Side-chain replacements in a minibinder against an IS110 family transposase

The starting design was a 78-residue minibinder modelled against an IS110 family transposase from Lactobacillales, possibly a single domain of that protein. It laid its second strand alongside a target strand and rested two helices on the neighbouring surface. Every structure and binding outcome described here was computed, not measured.

Target sequence: MSIVFGIDVSSRDSSVCVLQSGATREYKITNDTIGFKTLLIDLKEYAEHPQIILEATGVYSRRITRFLDEYDYDYVLLNPLERVWIL

Starting design: NNAASQRVRVEAPGGGPYDVTIRLRPARGPNRRRRRRRQLRRRLRDFREILETQPLSPRQRRMIEAAIEAIERALASL

Backbone model:
Amino acid sequence: MSIVFGIDVSSRDSSVCVLQSGATREYKITNDTIGFKTLLIDLKEYAEHPQIILEATGVYSRRITRFLDEYDYDYVLLNPLERVWIL
Amino acid sequence: NNAASQRVRVEAPGGGPYDVTIRLRPARGPNRRRRRRRQLRRRLRDFREILETQPLSPRQRRMIEAAIEAIERALASL
Repeated sequence: MSIVFGIDVSSRDSSVCVLQSGATREYKITNDTIGFKTLLIDLKEYAEHPQIILEATGVYSRRITRFLDEYDYDYVLLNPLERVWIL
Repeated sequence: NNAASQRVRVEAPGGGPYDVTIRLRPARGPNRRRRRRRQLRRRLRDFREILETQPLSPRQRRMIEAAIEAIERALASL
């Protein structure tokens, strides 16, 4: 059974969606120690580390990826390259 | 930093490219490449399972499809 955390990272908060066979749930966290501890508690409910996908522009990702790195979680970070040169 | 990470550029039709960072816990000991390949294949299997079995929003589908493409490119480069 696969469990995926999809996280949409904004400047002040992040929207978390937990995708699990037969269940989907969503919540928001603040992009700070309090919000990241809430996420960590949820992640620790699973004996096997869940898969984590983040979507964030570069600067907004720094706090959450530092937190995930600190706690040794694997992740995929998607950074959309918003601006192609416009002439 | 202590984690093994790969950066992969993924281009999507109709949009700009993604810079994708794939962070994995470091593979230890001999056969690091084989362990890394196994880690990536497990992630690919899990993402494909979700894509095939879960009702997904268009955004969720796009995110998972981008992750799959990035992991496939990372595997091809090993």

Binder Pro17, Asp19, Thr21 and Arg23 made backbone hydrogen bonds with target Leu81, Asn79, Leu77 and Tyr75, respectively. Binder Phe47, Ile50 and Met63 covered a hydrophobic patch including target Val4, Ile53, Val76 and Leu78. Salt bridges joined binder Arg23 to target Asp69 and Asp72, and binder Arg59 to target Asp8 and Glu55. Each design below carried replacements in the binder and was compared with the reference, the best design up to that point, initially the starting design.

Design 1, R43Y/F47L/R59K/M63I, was predicted to be neutral. Binder Lys59 kept the salt bridges to target Asp8 and Glu55, and Leu47 still covered target Val4 and Ile53. Binder Tyr43 packed against target Gln51 and Val76, perhaps offsetting the hydrophobic contacts given up at positions 47 and 63.

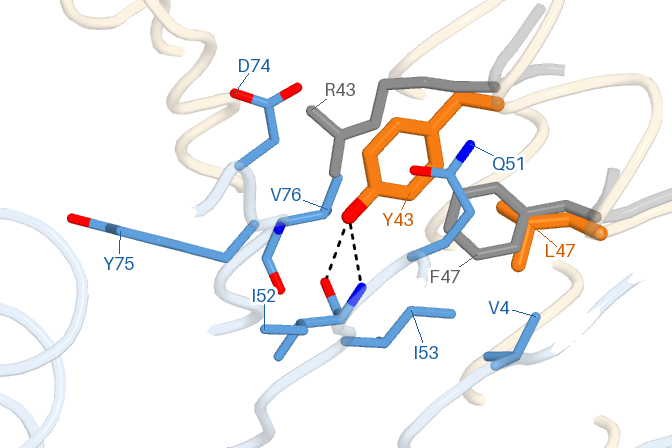
R43Y and F47L near target Val4, Gln51, Ile53 and Val76, with old side chains in gray, new ones in orange and target residues in blue. The close-ups each come from a single predicted structure, whose polar contacts are dashed; the text goes by what most predictions agree on, which may be fewer bonds.

Design 2, R23N/R25Y/R59Y/A67L, was predicted to bind much worse. Binder Asn23 and Tyr59 offered hydrogen bonds to target Asp69 and Glu55 where the arginines had formed salt bridges. Removing positive charge opposite these acidic residues may have been costly, despite new packing of binder Leu67 on target Ile53 and Val76.

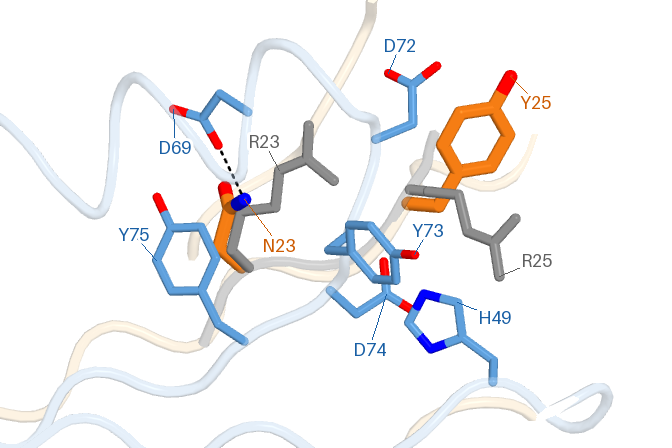
R23N and R25Y beside target Asp69, Asp72, Asp74 and Tyr75.

V20A/I22R/F47V/R59I, in design 3, was predicted to be strongly deleterious, and the binder sat differently. Its Ala20 no longer reached target Leu78, Val47 retained only target Val4, and Ile59 could not form salt bridges. Hydrophobic coverage and charge pairing had weakened together.

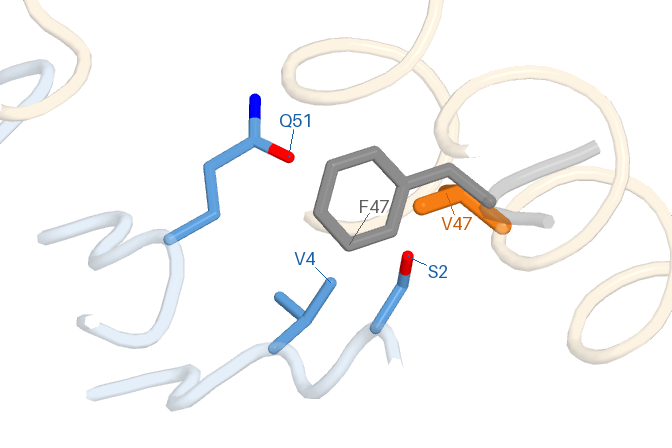
F47V near target Ser2, Val4 and Gln51, with the old binder overlaid on the new pose.

Design 4 carried V20L/R25E and was predicted to bind far worse. The longer binder Leu20 packed on target Val76 instead of Leu78. Binder Glu25 lost the arginine's contact with target Asp72 and its backbone bond to Asp74, plausibly because a carboxylate is repelled by this acidic loop.

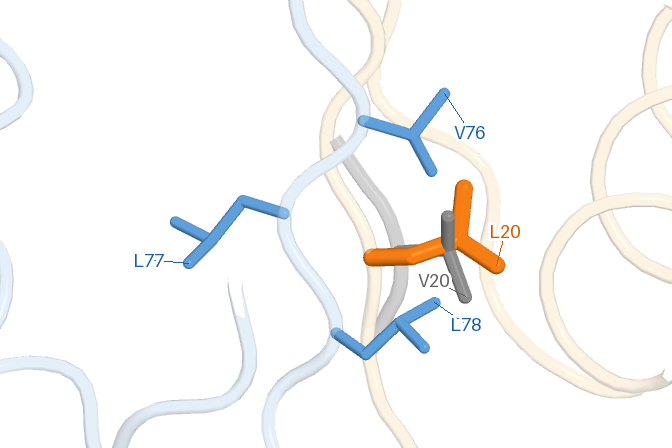
V20L among target Val76, Leu77 and Leu78.

In design 5, I22V/R23D/D46V/E49L was predicted to be severely damaging. No reliable placement emerged, so new contacts could not be read. The replacements reversed the charge facing target Asp69 and Asp72 and removed the binder side chains that had hydrogen-bonded to target Ser2.

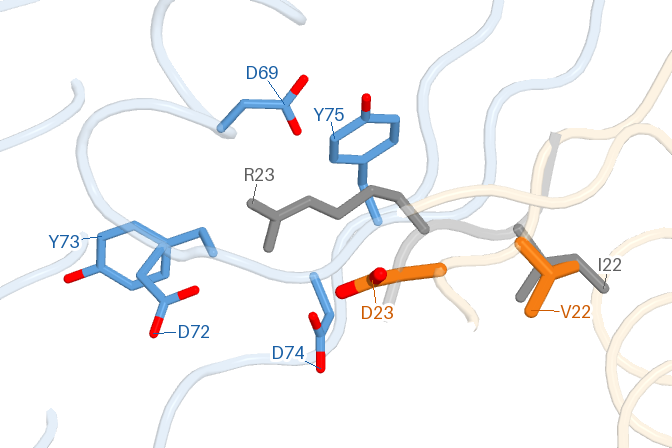
R23D and I22V near target Asp69, Asp72 and Tyr75.

Design 6, D19E/L24K/F47N/A67E, was predicted to bind much worse, with its position on the target uncertain. Binder Phe47 and Ala67 had faced target Ile53 and Val76, and polar replacements would probably be hard to bury there.

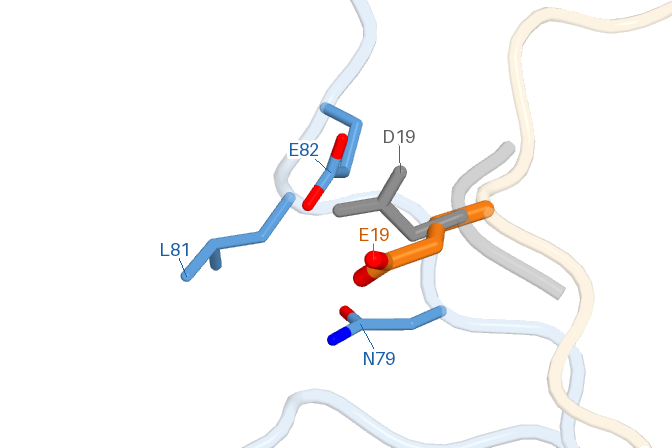
D19E beside target Asn79, Leu81 and Glu82.

Y18F/R43D/L56F/M63A made design 7, which was predicted to bind far worse and could not be placed with confidence. Binder Met63 had covered target Ile53 and Leu78, a span alanine is unlikely to fill, and Asp43 put an acid where arginine had touched target Asp74. The cause remained unresolved.

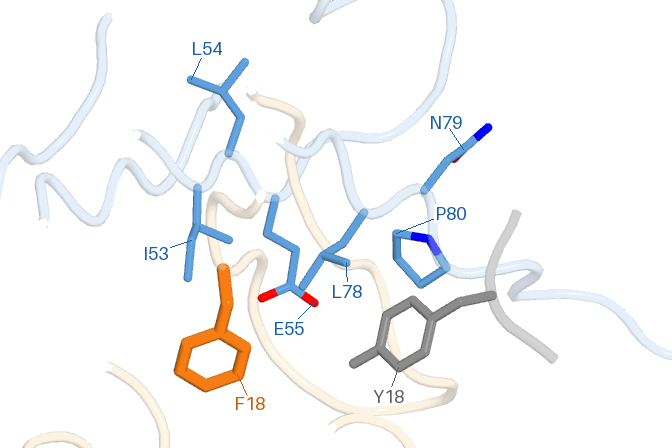
Y18F near target Leu78, Asn79 and Pro80, with the variant overlaid on the earlier design's pose.

Design 8, V20E/R42K/R43S/M63Q, was predicted to bind about as well as the reference. Binder Glu20 still packed on target Leu78, and Ser43 kept a hydrogen bond to target Gln51. Binder Gln63 preserved methionine's packing and added hydrogen bonds to target Asp8 and Glu55, suggesting that a polar tip suits this border between hydrophobic and acidic surfaces.

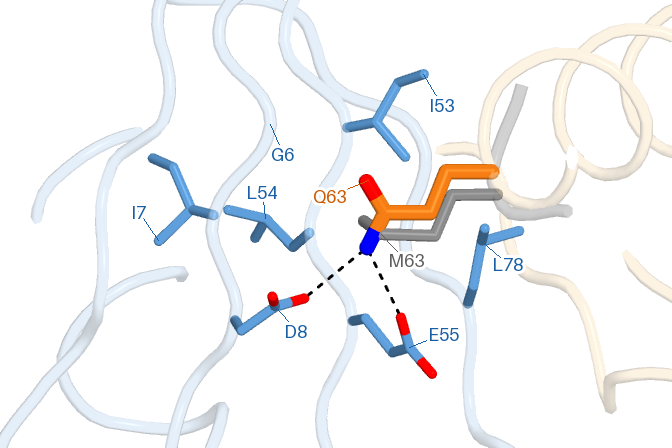
M63Q among target Asp8, Ile53, Glu55 and Leu78.

A66G/A67Y, in design 9, was predicted to be highly deleterious. Binder Gly66 nearly lost touch with target Leu78, while Tyr67 gained packing on target Ile53 and Val76. Glycine tends to destabilize helices, and the ring may have crowded the interface, since binder Arg43 and Asp46 also lost hydrogen bonds.

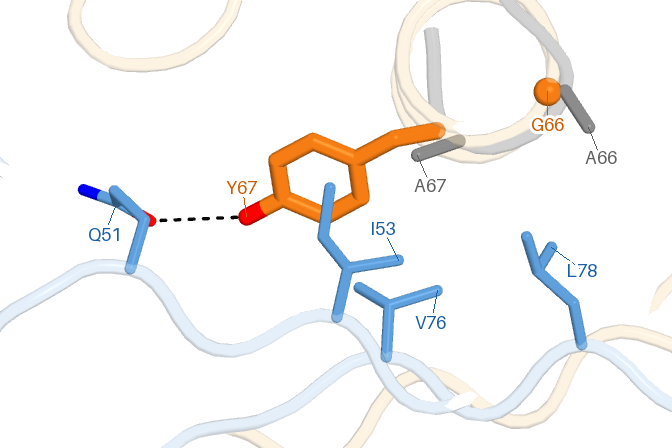
A67Y and A66G facing target Ile53, Val76 and Leu78.

Design 10 combined G16S/R23K/M63R/A66F, a set predicted to be tolerated. Binder Lys23 kept the salt bridge to target Asp69, though not to Asp72, and Phe66 packed on target Leu78 as alanine had. Binder Arg63 lay against target Ile53 and formed salt bridges with Asp8 and Glu55, without a net predicted gain.

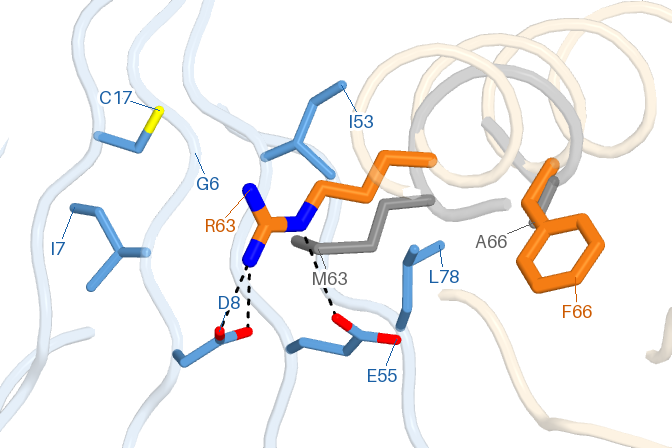
M63R and A66F near target Asp8, Ile53, Glu55 and Leu78.

For design 11, D19H/D46S/Q54N/Q60D was predicted to be neutral. Binder His19 maintained the backbone pairing with target Asn79, and Ser46 still bonded to target Ser2. Binder Asn54 hydrogen-bonded to the backbone of target Gly22 and Ala23 instead of Gln20. Binder Asp60 approached the like-charged target Glu26 with no evident overall penalty.

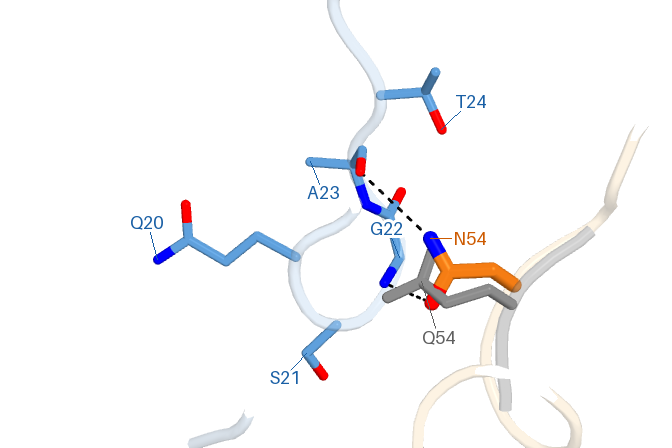
Q54N beside target Gln20, Gly22 and Ala23.

Design 12, P17E/I22Y/D46Y/Q54M, was predicted to bind much worse. Binder Tyr46 lost the hydrogen bonds to target Ser2 and Gln51, and Met54 traded a hydrogen bond for packing on target Leu19 and Gln20. Binder Tyr22 reached target Val76. The added bulk may have fitted poorly, but the contacts gave no clear explanation.

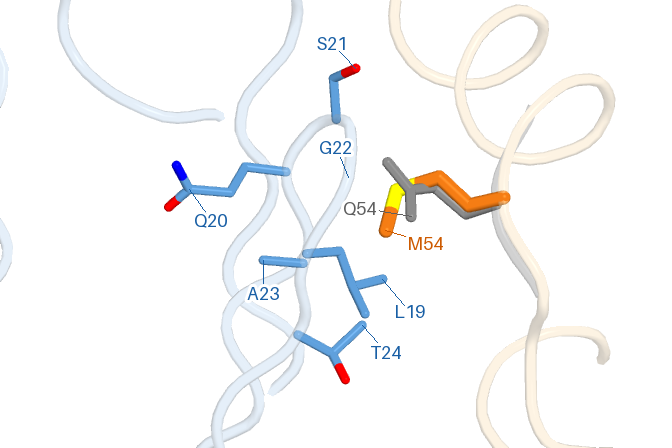
Q54M beside target Leu19, Gln20 and Ser21.

V20Y/T21Y/R43H/A67L, in design 13, was predicted to be very damaging and yielded no dependable model of the complex. Binder Val20 and Thr21 had packed on target Leu78 and Leu77, and aromatic rings there might have obstructed strand pairing.

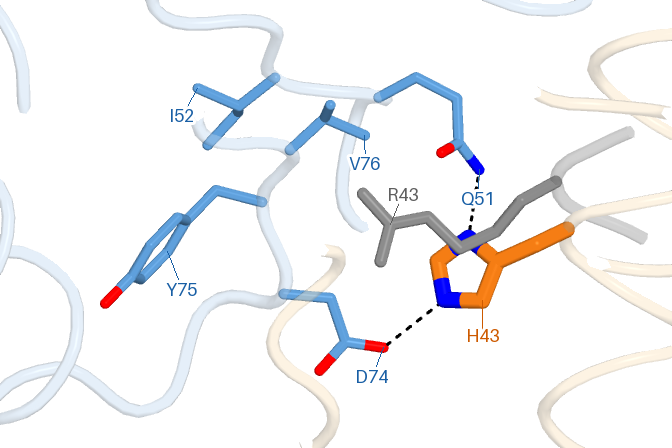
R43H near target Gln51, Asp74, Tyr75 and Val76.

Design 14, E11Q/P17E/R23K/E49D, was predicted to bind better and became the reference. Binder Glu17, Lys23 and Asp49 preserved contacts with target Leu81, Asp69 and Ser2, respectively, while Gln11 made no lasting contact. Binder Arg43 exchanged its bond to the backbone of target Tyr75 for a salt bridge with Asp74. That bridge had also appeared in designs 9 and 10, so the contacts did not explain the gain.

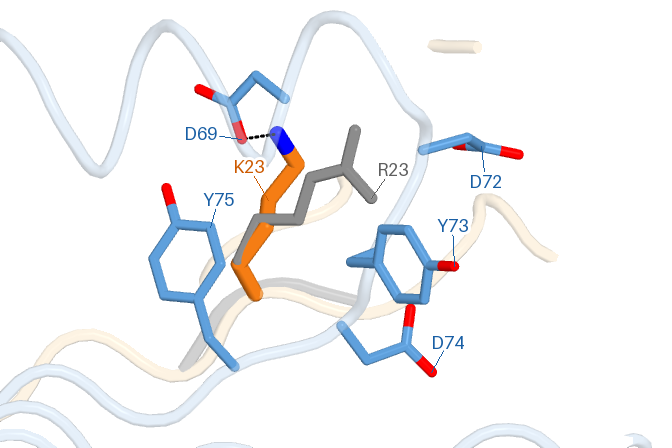
R23K beside target Asp69, Asp72 and Tyr75.

In design 15, Y18K/K23F/F47H/R62L was predicted to be strongly deleterious. Binder Lys18 left target Leu78 and Pro80 for Trp85, and the neighbouring Glu17 lost its backbone pairing with target Leu81. Binder Phe23 gave up the salt bridge to target Asp69, and His47 lost target Val4 and Val76. Both ends of the paired strand thus seemed less well anchored.

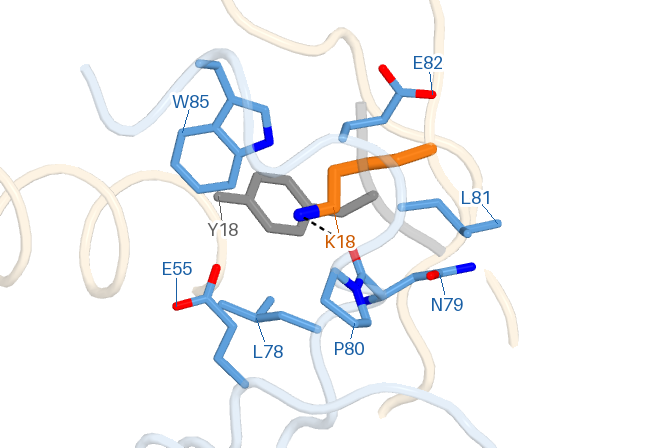
Y18K near target Leu78, Pro80, Leu81 and Trp85.

Design 16, I50L/R59M/R62H/A67R, was predicted to bind far worse, and its placement was unreliable. Binder Ile50 had packed on target Ser2, Val4 and Leu19, but the effect of leucine could not be separated. Likelier problems were the uncharged binder Met59 opposite target Asp8 and Glu55, and the long, charged Arg67 against target Ile53.

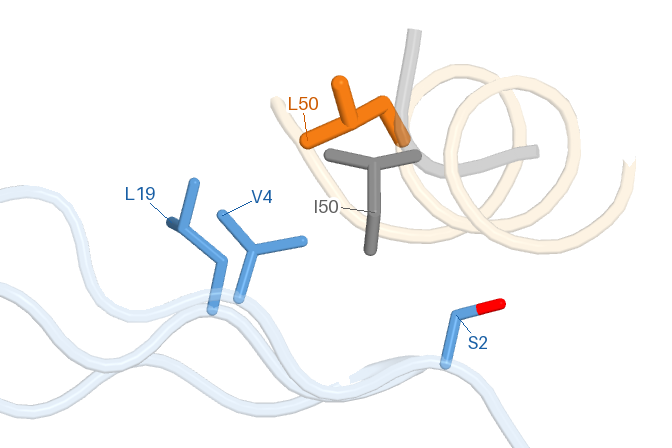
I50L near target Ser2, Val4 and Leu19, with the variant overlaid on the earlier design's pose.

R9Y/V20N/R25Y/Q54K gave design 17, predicted to bind much worse. Binder Asn20 and Lys54 kept the earlier contacts with target Leu78 and Gln20. However, binder Tyr25 lost the hydrogen bonds to target His49 and Asp74, and Lys23 lost its backbone pairing with target Tyr75, suggesting that this end of the strand had loosened.

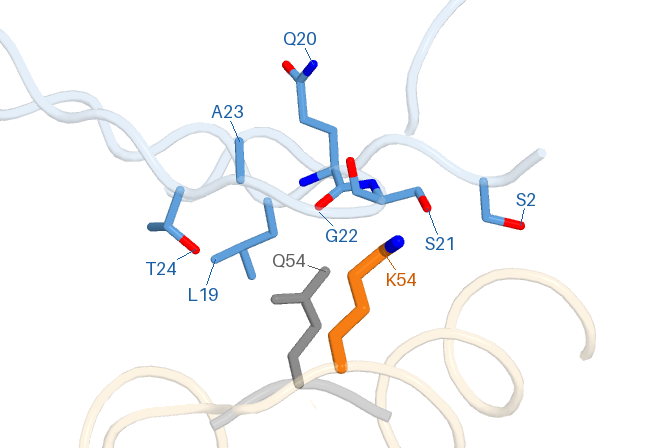
Q54K beside target Leu19, Gln20 and Ser21.

Design 18, R43A/Q54V, was predicted to be advantageous and became the reference, retaining the replacements of design 14. Binder Ala43 gave up the salt bridge to target Asp74 and only grazed Gln51, while Val54 packed on target Gln20 instead of hydrogen-bonding to it. Lost contacts do not explain a gain, although shorter side chains give up less freedom on binding. Neither replacement was tested alone.

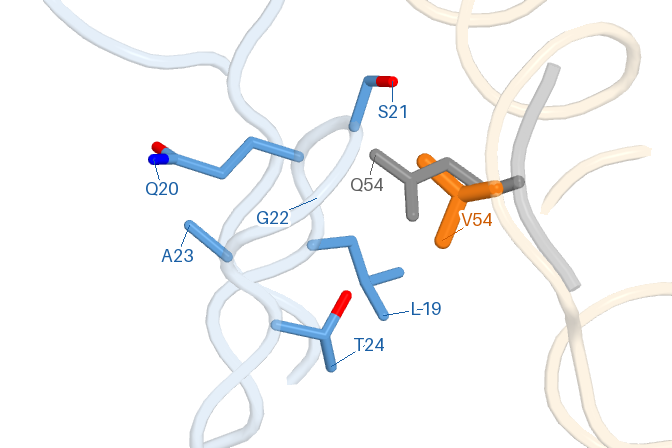
Q54V beside target Leu19, Gln20 and Ser21.

Design 19, Y18F/F47L, was predicted to be neutral, leaving the reference unchanged. Binder Phe18 kept the packing on target Leu78 and Pro80, so the tyrosine hydroxyl appeared dispensable. Binder Leu47 again held target Val4 and Ile53 while releasing Gln51 and Val76.

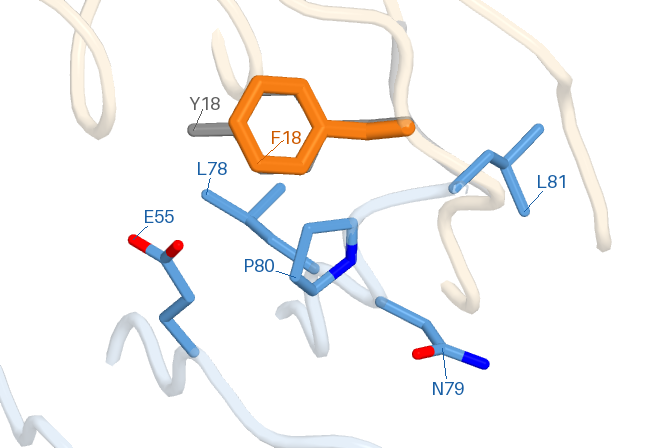
Y18F near target Glu55, Leu78, Asn79 and Pro80.

The best design overall was design 18, carrying E11Q/P17E/R23K/R43A/E49D/Q54V. It had a confidently modelled interface and was predicted to bind far better than the starting design.

Final design: NNAASQRVRVQAPGGGEYDVTIKLRPARGPNRRRRRRRQLRRALRDFRDILETVPLSPRQRRMIEAAIEAIERALASL

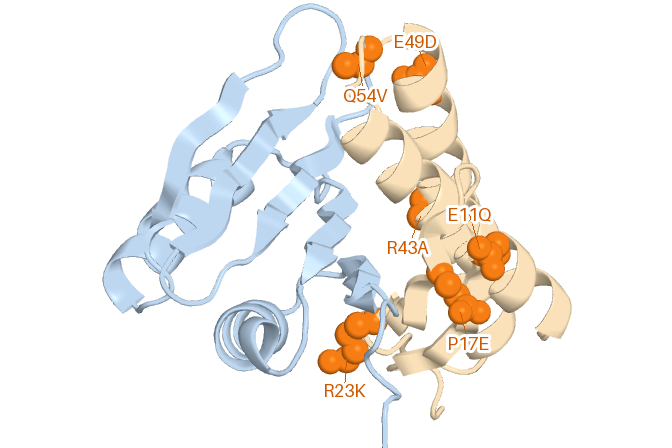
The whole final complex, with the target in pale blue, the binder in pale orange and side chains that differ from the start as orange spheres.

The predictions favored a binder strand paired with target Tyr75 to Leu81, with an aromatic ring at binder position 18 against target Leu78 and Pro80. Over the hydrophobic patch, they favored Phe or Leu at binder position 47, with Ile50 retained. Binder position 63 accepted Met, Ile, Gln or Arg. They also favored Arg or Lys at binder position 23 facing target Asp69 and at 59 facing target Asp8 and Glu55, along with Arg25 by the acidic loop. Small polar side chains at binder positions 46 and 49 suited target Ser2, and compact Ala43 and Val54 were beneficial as a pair.

Because replacements came in groups, the warnings are inferences. The predictions argued against removing the positive charge at binder positions 23, 25 or 59, putting a small or polar residue at 47, or enlarging Ala67. Every design that altered binder Ile22 also fared much worse, as did those altering Val20, except the one with glutamate. Additional contacts alone were a poor guide to predicted binding.